User: The target is a DUF433 domain-containing protein from Halomicroarcula.

Target sequence: MGQHRHLDLSGSEPAIAGTRISVLDVYHISSELDDEEAEKTLFDDWDLNEEQVEAALSYYRENESEMRDIQEQKSEAVNS

Starting minibinder: EARLRRAAGSEAARFELMEEAKALFIRVMKHKIASLEERIRVYREVLEELERVLAELRADPNASPEVIRAFTRLRNWVQYELNEAEAEAQ

This is the structural model for those sequences.
Amino acid sequence: MGQHRHLDLSGSEPAIAGTRISVLDVYHISSELDDEEAEKTLFDDWDLNEEQVEAALSYYRENESEMRDIQEQKSEAVNS
Amino acid sequence: EARLRRAAGSEAARFELMEEAKALFIRVMKHKIASLEERIRVYREVLEELERVLAELRADPNASPEVIRAFTRLRNWVQYELNEAEAEAQ
Repeated sequence: MGQHRHLDLSGSEPAIAGTRISVLDVYHISSELDDEEAEKTLFDDWDLNEEQVEAALSYYRENESEMRDIQEQKSEAVNS
Repeated sequence: EARLRRAAGSEAARFELMEEAKALFIRVMKHKIASLEERIRVYREVLEELERVLAELRADPNASPEVIRAFTRLRNWVQYELNEAEAEAQ
């Protein structure tokens, strides 16, 4: 319930509702940067709140195979 | 005795290149909230730099296959994001 209130699932990939920030974007920032820089990016630079971030991360954890498929599609060469 | 640092020049070059890839990734990510036109401009700039780096890596007989794969995957991802942004602009 809260997860979908913060997410837009109607596009090509799950995203934070009302933004261009995807679930994968939140996941990558959280996993690639140390905690301090990740928090600055998510909360200060992107102006997200804790509920939005948790919704995205929870979605990733609950839908790992879908998220990995999307990531793999982006990492493979794509015809325009 | 010498351990995983036997090819110190190669190891140091690999570390530096991977840090550059991370910096380019973050540069793209920082523009997620920017206007569509600004995103396209930055994605094109990053893509050009990635292609330049890949050309140099492919010409270098000492280049690590792992580094080449990492830059190739990043280049493909930035191309994907650019394609999405350009489609949105239509």

All structures and outcomes here are computed predictions, and none has been measured in an experiment.

What happens with Ala21 to Arg and Ile26 to Leu in the binder?

Expert: The candidate ranks higher than the start, and both swaps are kept. Both sit in helix 1. Arg21 just reaches the target's Glu32, where alanine had no steady contact, and Leu26 rests against the target's Leu33 as isoleucine did. The binder's Phe25 also gains contact with the target's Glu32, and its Met29 forms a backbone hydrogen bond to the target's Trp46. The helix may sit better, though neither swap can be credited alone.

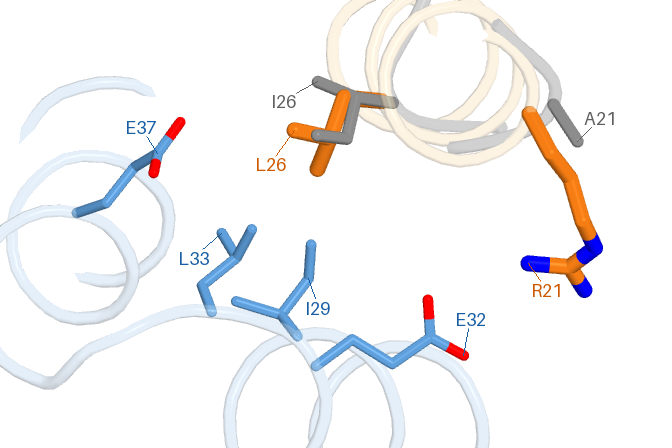
Ile26 to Leu and Ala21 to Arg, with old side chains gray, new ones orange, and the target's Ile29, Glu32, Leu33 and Glu37 blue. Here and below, any dashes link polar atoms that lie close in one sampled model; the description keeps to bonds found in a majority of the models.

User: What about Met29 to Phe with Arg73 to Asn?

Expert: Predicted binding is about unchanged, so neither is kept. In helix 1, Phe29 retains methionine's contacts with the target's Asp25, Ile29 and Trp46 and adds its His28. In helix 3, Asn73 gives up a salt bridge to the target's Glu72. Gains and losses may cancel.

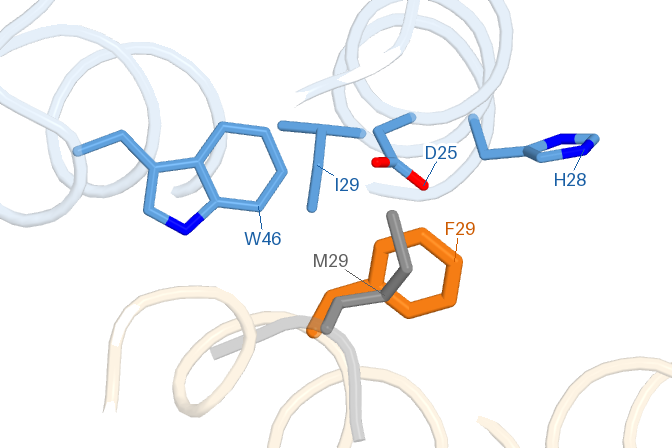
Met29 to Phe beside the target's Asp25, His28, Ile29 and Trp46.

User: And Met29 to Lys, Lys30 to Tyr and Arg39 to Asp?

Expert: This is a large predicted loss, and the binder can no longer be placed reliably. Lys29 puts a charge where methionine met the target's hydrophobic Ile29 and Trp46, which could be costly. But Arg39, in helix 2, lay against the target's Arg20, and Lys30 grazed the target's Asp45, so the blame cannot be assigned.

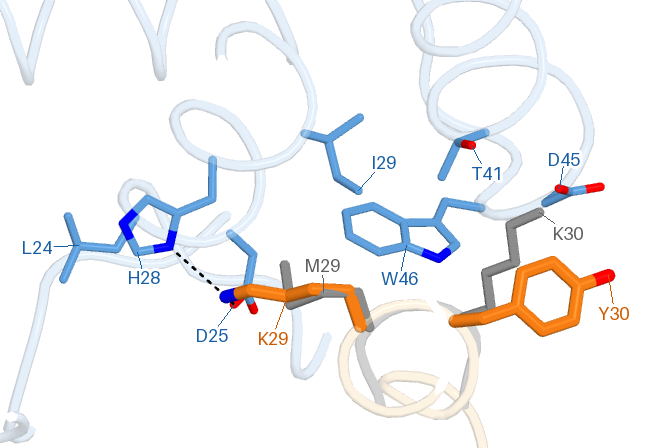
Met29 to Lys and Lys30 to Tyr near the target's Asp25, Ile29, Asp45 and Trp46.

User: How do Lys32 to Tyr, Arg39 to Gln and Arg73 to Gln fare?

Expert: They rank far lower, with no dependable binding position. The swaps remove positive side chains, including Lys32 and Arg73, which paired with the target's Asp25 and Glu72 respectively. Any of the changes could matter.

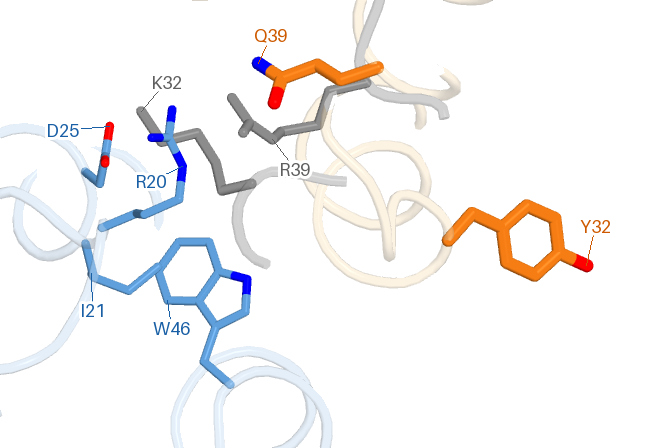
Lys32 to Tyr and Arg39 to Gln, overlaid on the earlier pose, near the target's Arg20, Ile21, Asp25 and Trp46.

User: What of Phe25 to Met, Lys32 to Gly and Arg39 to Phe?

Expert: Predicted binding is greatly reduced, and the binder's placement is uncertain. The ring lying on the target's His28, Ile29 and Glu32 is gone, as are the side chains meeting its Asp25 and Arg20. Glycine may also loosen helix 1, but these effects cannot be separated.

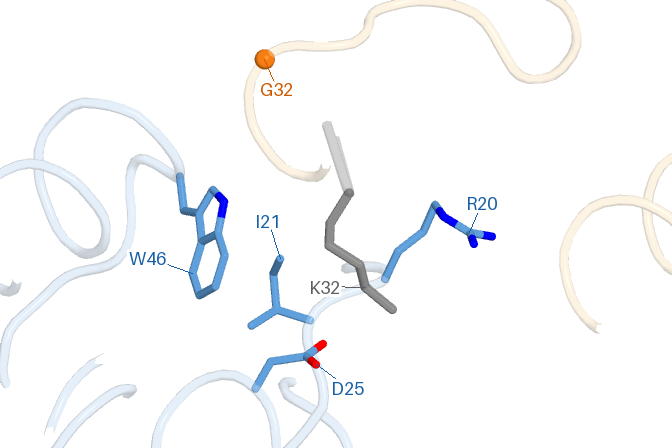
Lys32 to Gly, overlaid on the earlier pose, near the target's Arg20, Ile21, Asp25 and Trp46.

User: What about Ser35 to Pro, Trp77 to Arg and Tyr80 to Trp?

Expert: The modelled interface improves, making this the best design so far. In helix 3, Trp77 lay against the target's Lys74, whereas Arg77 forms a salt bridge with the target's Asp25 and a hydrogen bond with its His28. The larger Trp80 keeps tyrosine's contact with the target's Lys74 and adds its Val78. Pro35, in a loop, makes no lasting contact. Elsewhere, the binder's Lys30 pairs with the target's Asp45, while the binder's Arg73 loses its partners. A positive charge plausibly suits this acidic patch, though the credit belongs to the whole set.

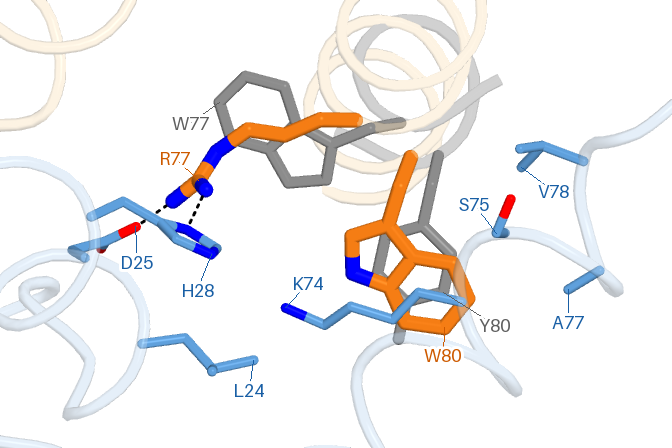
Trp77 to Arg and Tyr80 to Trp with the target's Asp25, His28, Lys74 and Val78.

User: And Lys30 to Arg, Arg77 to Tyr and Trp80 to Tyr?

Expert: Together they are predicted to be very damaging. Arg30 still pairs with the target's Asp45, but Tyr77 leaves the target's Asp25 and His28 for its Lys74, and Tyr80 misses the target's Val78. The contacts lost from helix 3 are a likely cause, though unproven.

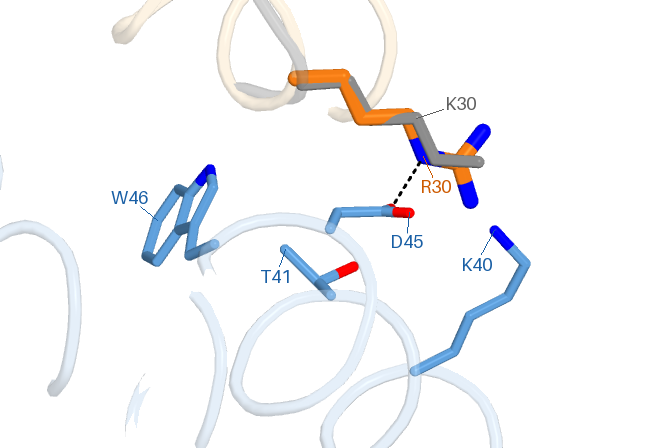
Lys30 to Arg near the target's Lys40, Thr41, Asp45 and Trp46.

User: What does Arg73 to Asp do?

Expert: It brings a predicted gain and is carried forward. Neither side chain holds a steady contact with the target from this helix 3 position, so the contacts do not explain the result.

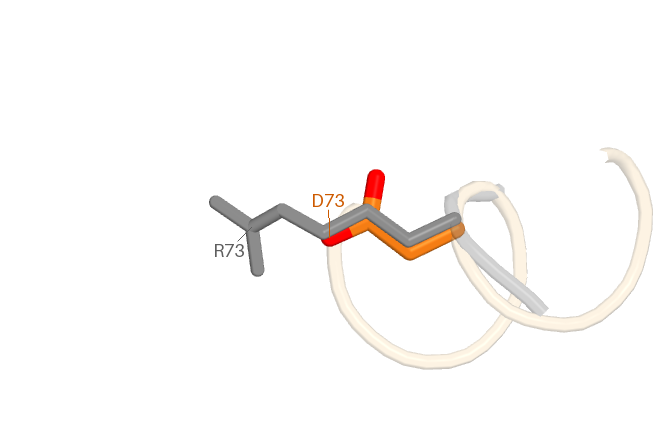
Arg73 to Asp, with no target residue close enough to draw.

User: How about Ile33 to Val?

Expert: The swap is predicted to be tolerated, but is not kept. In the loop after helix 1, isoleucine touches the target's Ile21 and Trp46. The shorter valine reaches only the tryptophan, which apparently suffices.

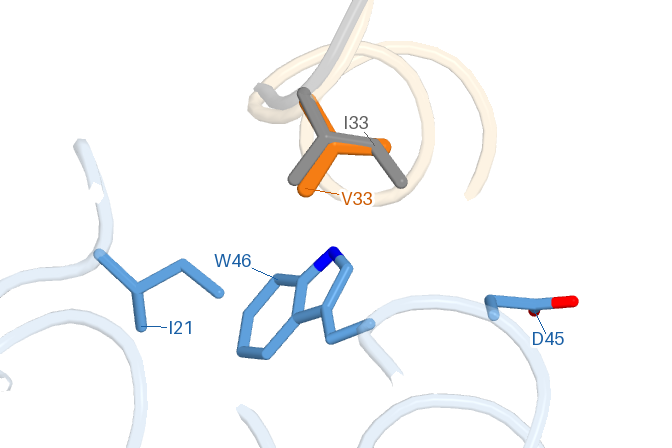
Ile33 to Val beside the target's Ile21, Asp45 and Trp46.

User: And Asp60 to Ser?

Expert: This candidate ranks lower. The loop position has no regular target contact before or after. A hydrogen bond from the binder's Arg75 to the backbone of the target's Val78 disappears, but any link is indirect.

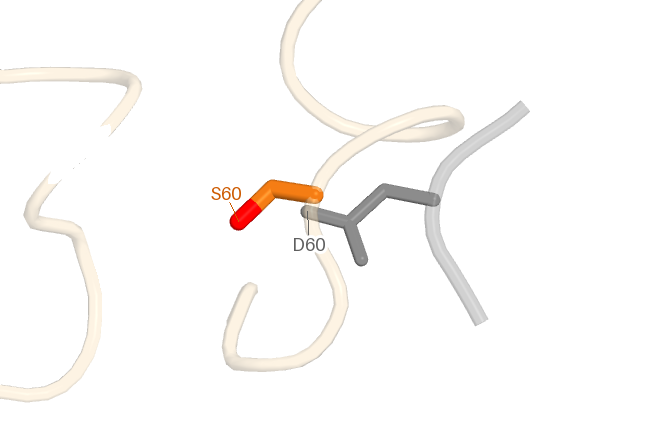
Asp60 to Ser, with no target residue near enough to show.

User: What happens with Lys32 to Arg?

Expert: Predicted binding is sharply reduced. In helix 1, arginine keeps lysine's salt bridge to the target's Asp25 and contact with its Trp46, and even adds a hydrogen bond to the backbone of its Arg20. The contacts do not account for the loss, which suggests that charge alone is not enough here.

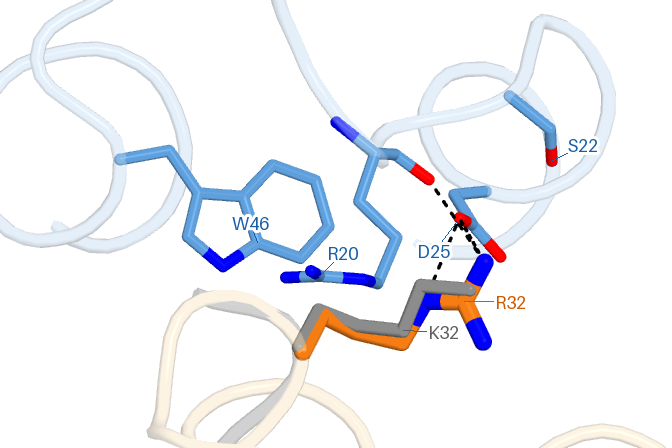
Lys32 to Arg among the target's Arg20, Ser22, Asp25 and Trp46.

User: What about Leu4 to Ala?

Expert: The ranking hardly moves, and Leu4 stays. Neither residue engages the target from this loop near the binder's start.

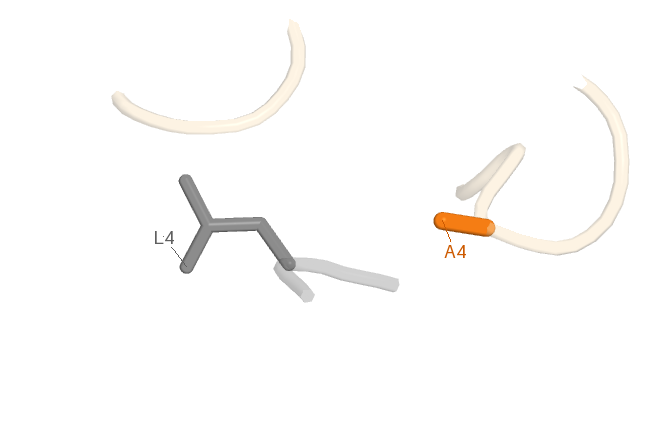
Leu4 to Ala, with the old binder overlaid on the new pose and no target residue close enough to draw.

User: How do Leu26 to Thr and Asn76 to Arg fare?

Expert: The modelled interface deteriorates. The smaller, more polar Thr26 only brushes the target's Leu33. In helix 3, Arg76 loses asparagine's hydrogen bond to the target's Ser75 and merely skims its Val78 and Asn79. The binder's Arg75 also loses its hydrogen bond. Either swap could be responsible.

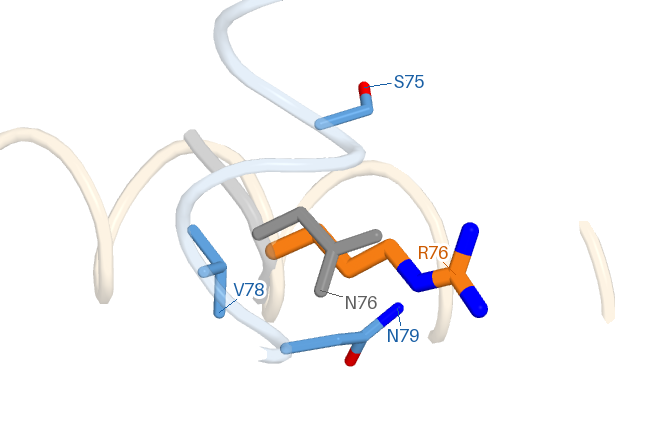
Asn76 to Arg near the target's Ser75, Val78 and Asn79.

User: And Phe25 to Tyr?

Expert: Predicted binding stays about level, and Phe25 remains. Phenylalanine spans the target's His28, Ile29, Glu32 and Leu33, while tyrosine holds only the isoleucine. An aromatic ring against that residue may be enough.

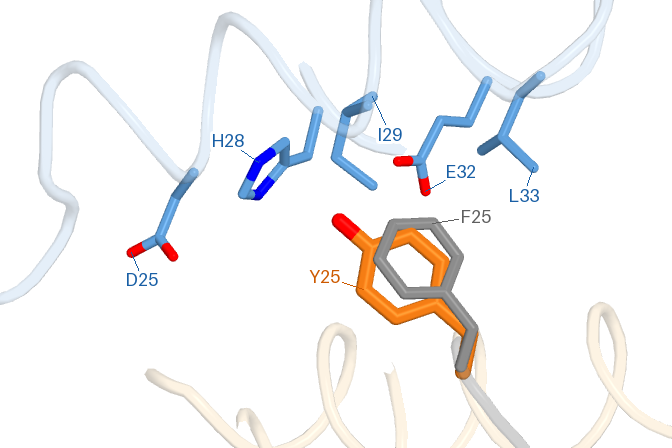
Phe25 to Tyr with the target's His28, Ile29, Glu32 and Leu33.

User: What does Arg39 to Asp do alone?

Expert: It causes a large predicted loss, leaving no trustworthy model of the complex. Arg39 lies against the target's Arg20 despite their like charges, so an acid might have seemed a better partner. Arginines can stack their flat ends, and that packing may matter, or Arg39 may support the binder's fold. This swap could explain the earlier loss that included Asp39, without clearing its companions.

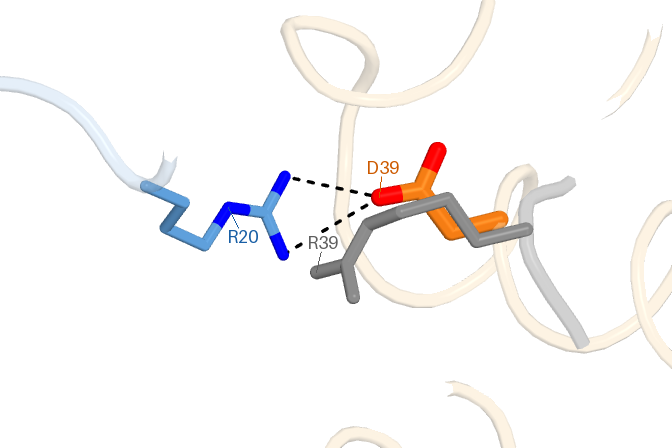
Arg39 to Asp beside the target's Arg20.

User: How about Gln79 to Val?

Expert: It ranks below the best design so far. Both residues contact the target's Val78, but the binder's Arg75 loses its hydrogen bond to that residue's backbone. Branched valine is less suited to helices and may shift helix 3.

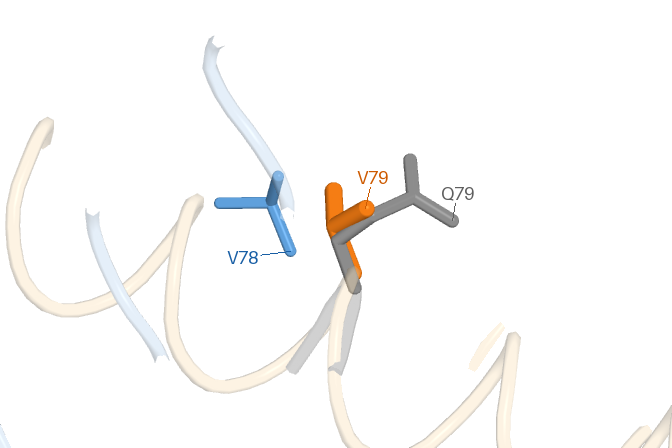
Gln79 to Val beside the target's Val78.

User: And Gln79 to Tyr?

Expert: The modelled interface deteriorates severely. Tyr79 only grazes the target's Ala77 and Asn79, and neither it nor the binder's Trp80 now rests on the target's Val78. Glutamine's slim, flexible chain may fit where a branch or ring does not.

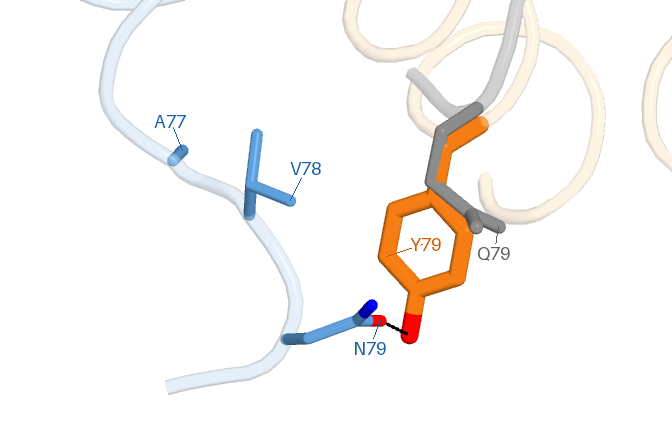
Gln79 to Tyr near the target's Ala77, Val78 and Asn79.

User: What of Arg5 to Ala with Ile33 to Val?

Expert: The pair ranks about the same and is not kept. Loop position 5 has no lasting contact with the target either way, and Val33 again keeps the target's Trp46 while losing its Ile21.

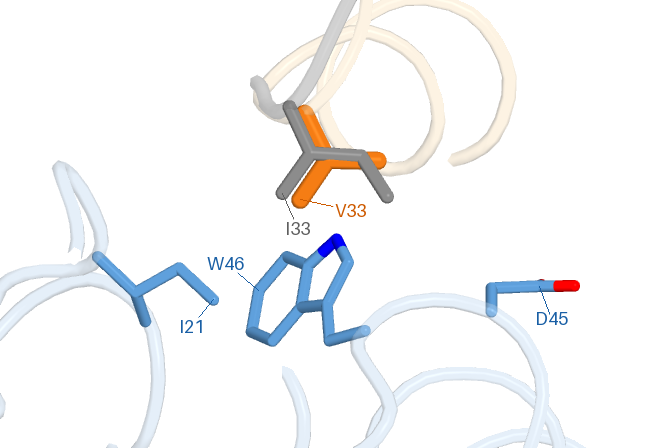
Ile33 to Val near the target's Ile21, Asp45 and Trp46.

User: What about Arg21 to Met, Arg77 to Phe and Asn83 to Leu?

Expert: The result is a predicted loss. In the best design so far, both arginines form salt bridges with the target's Glu32, and Arg77 hydrogen bonds to the target's His28. Met21 has no stable contact, and Phe77 scarcely reaches the target's Asp25. Position 83, in helix 3, stays marginal to the interface. Losing the charge pairs probably matters, though no swap is isolated.

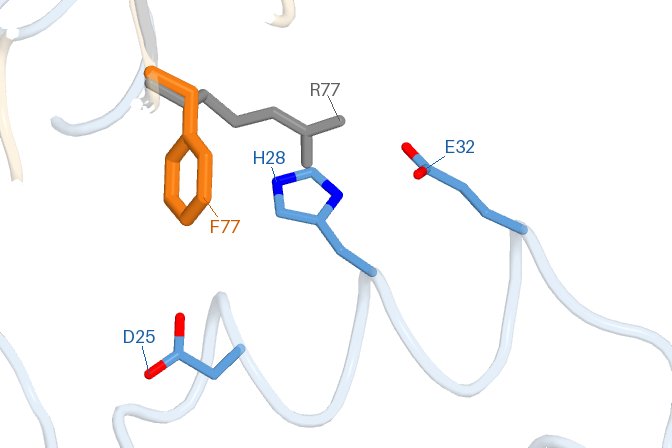
Arg77 to Phe near the target's Asp25, His28 and Glu32.

User: Which design is best overall?

Expert: It carries Ala21 to Arg, Ile26 to Leu, Ser35 to Pro, Arg73 to Asp, Trp77 to Arg and Tyr80 to Trp. It ranks far higher than the start, with a confidently predicted interface.

Final sequence: EARLRRAAGSEAARFELMEERKALFLRVMKHKIAPLEERIRVYREVLEELERVLAELRADPNASPEVIRAFTDLRNRVQWELNEAEAEAQ

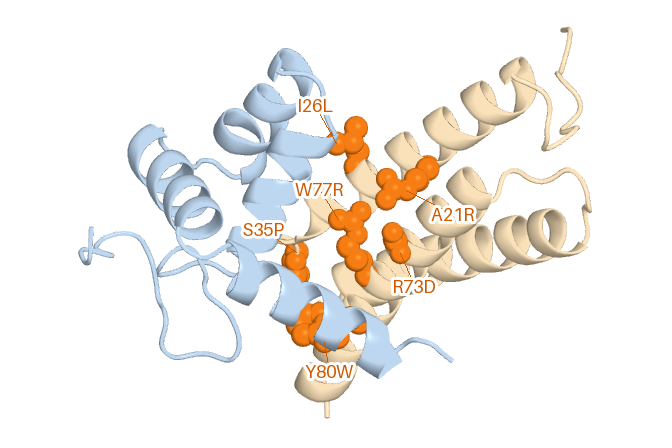
The final complex, with the target pale blue, the binder pale orange and side chains that differ from the start as orange spheres.

User: What does this target want from a binder?

Expert: The predictions favor a hydrophobic strip, formed by the binder's Phe25, Leu26, Met29 and Ile33, over the target's Ile21, Ile29, Leu33 and Trp46. Tyr25 or Val33 is tolerated in the binder. Around the strip they favor positive side chains: Arg21 and Arg77 for the target's Glu32, Lys22 for its Glu37, Lys30 for its Asp45 and Lys32 for its Asp25. In helix 3, Arg75, Asn76, Gln79 and Trp80 hold the target's stretch from Lys74 to Val78 through hydrogen bonds and packing.

They disfavor replacing the binder's Arg39, even with an apparently complementary acid, exchanging Lys32 even for arginine, and putting valine or tyrosine at position 79. Candidates with an aromatic residue at position 77 also rank lower, though always alongside other swaps.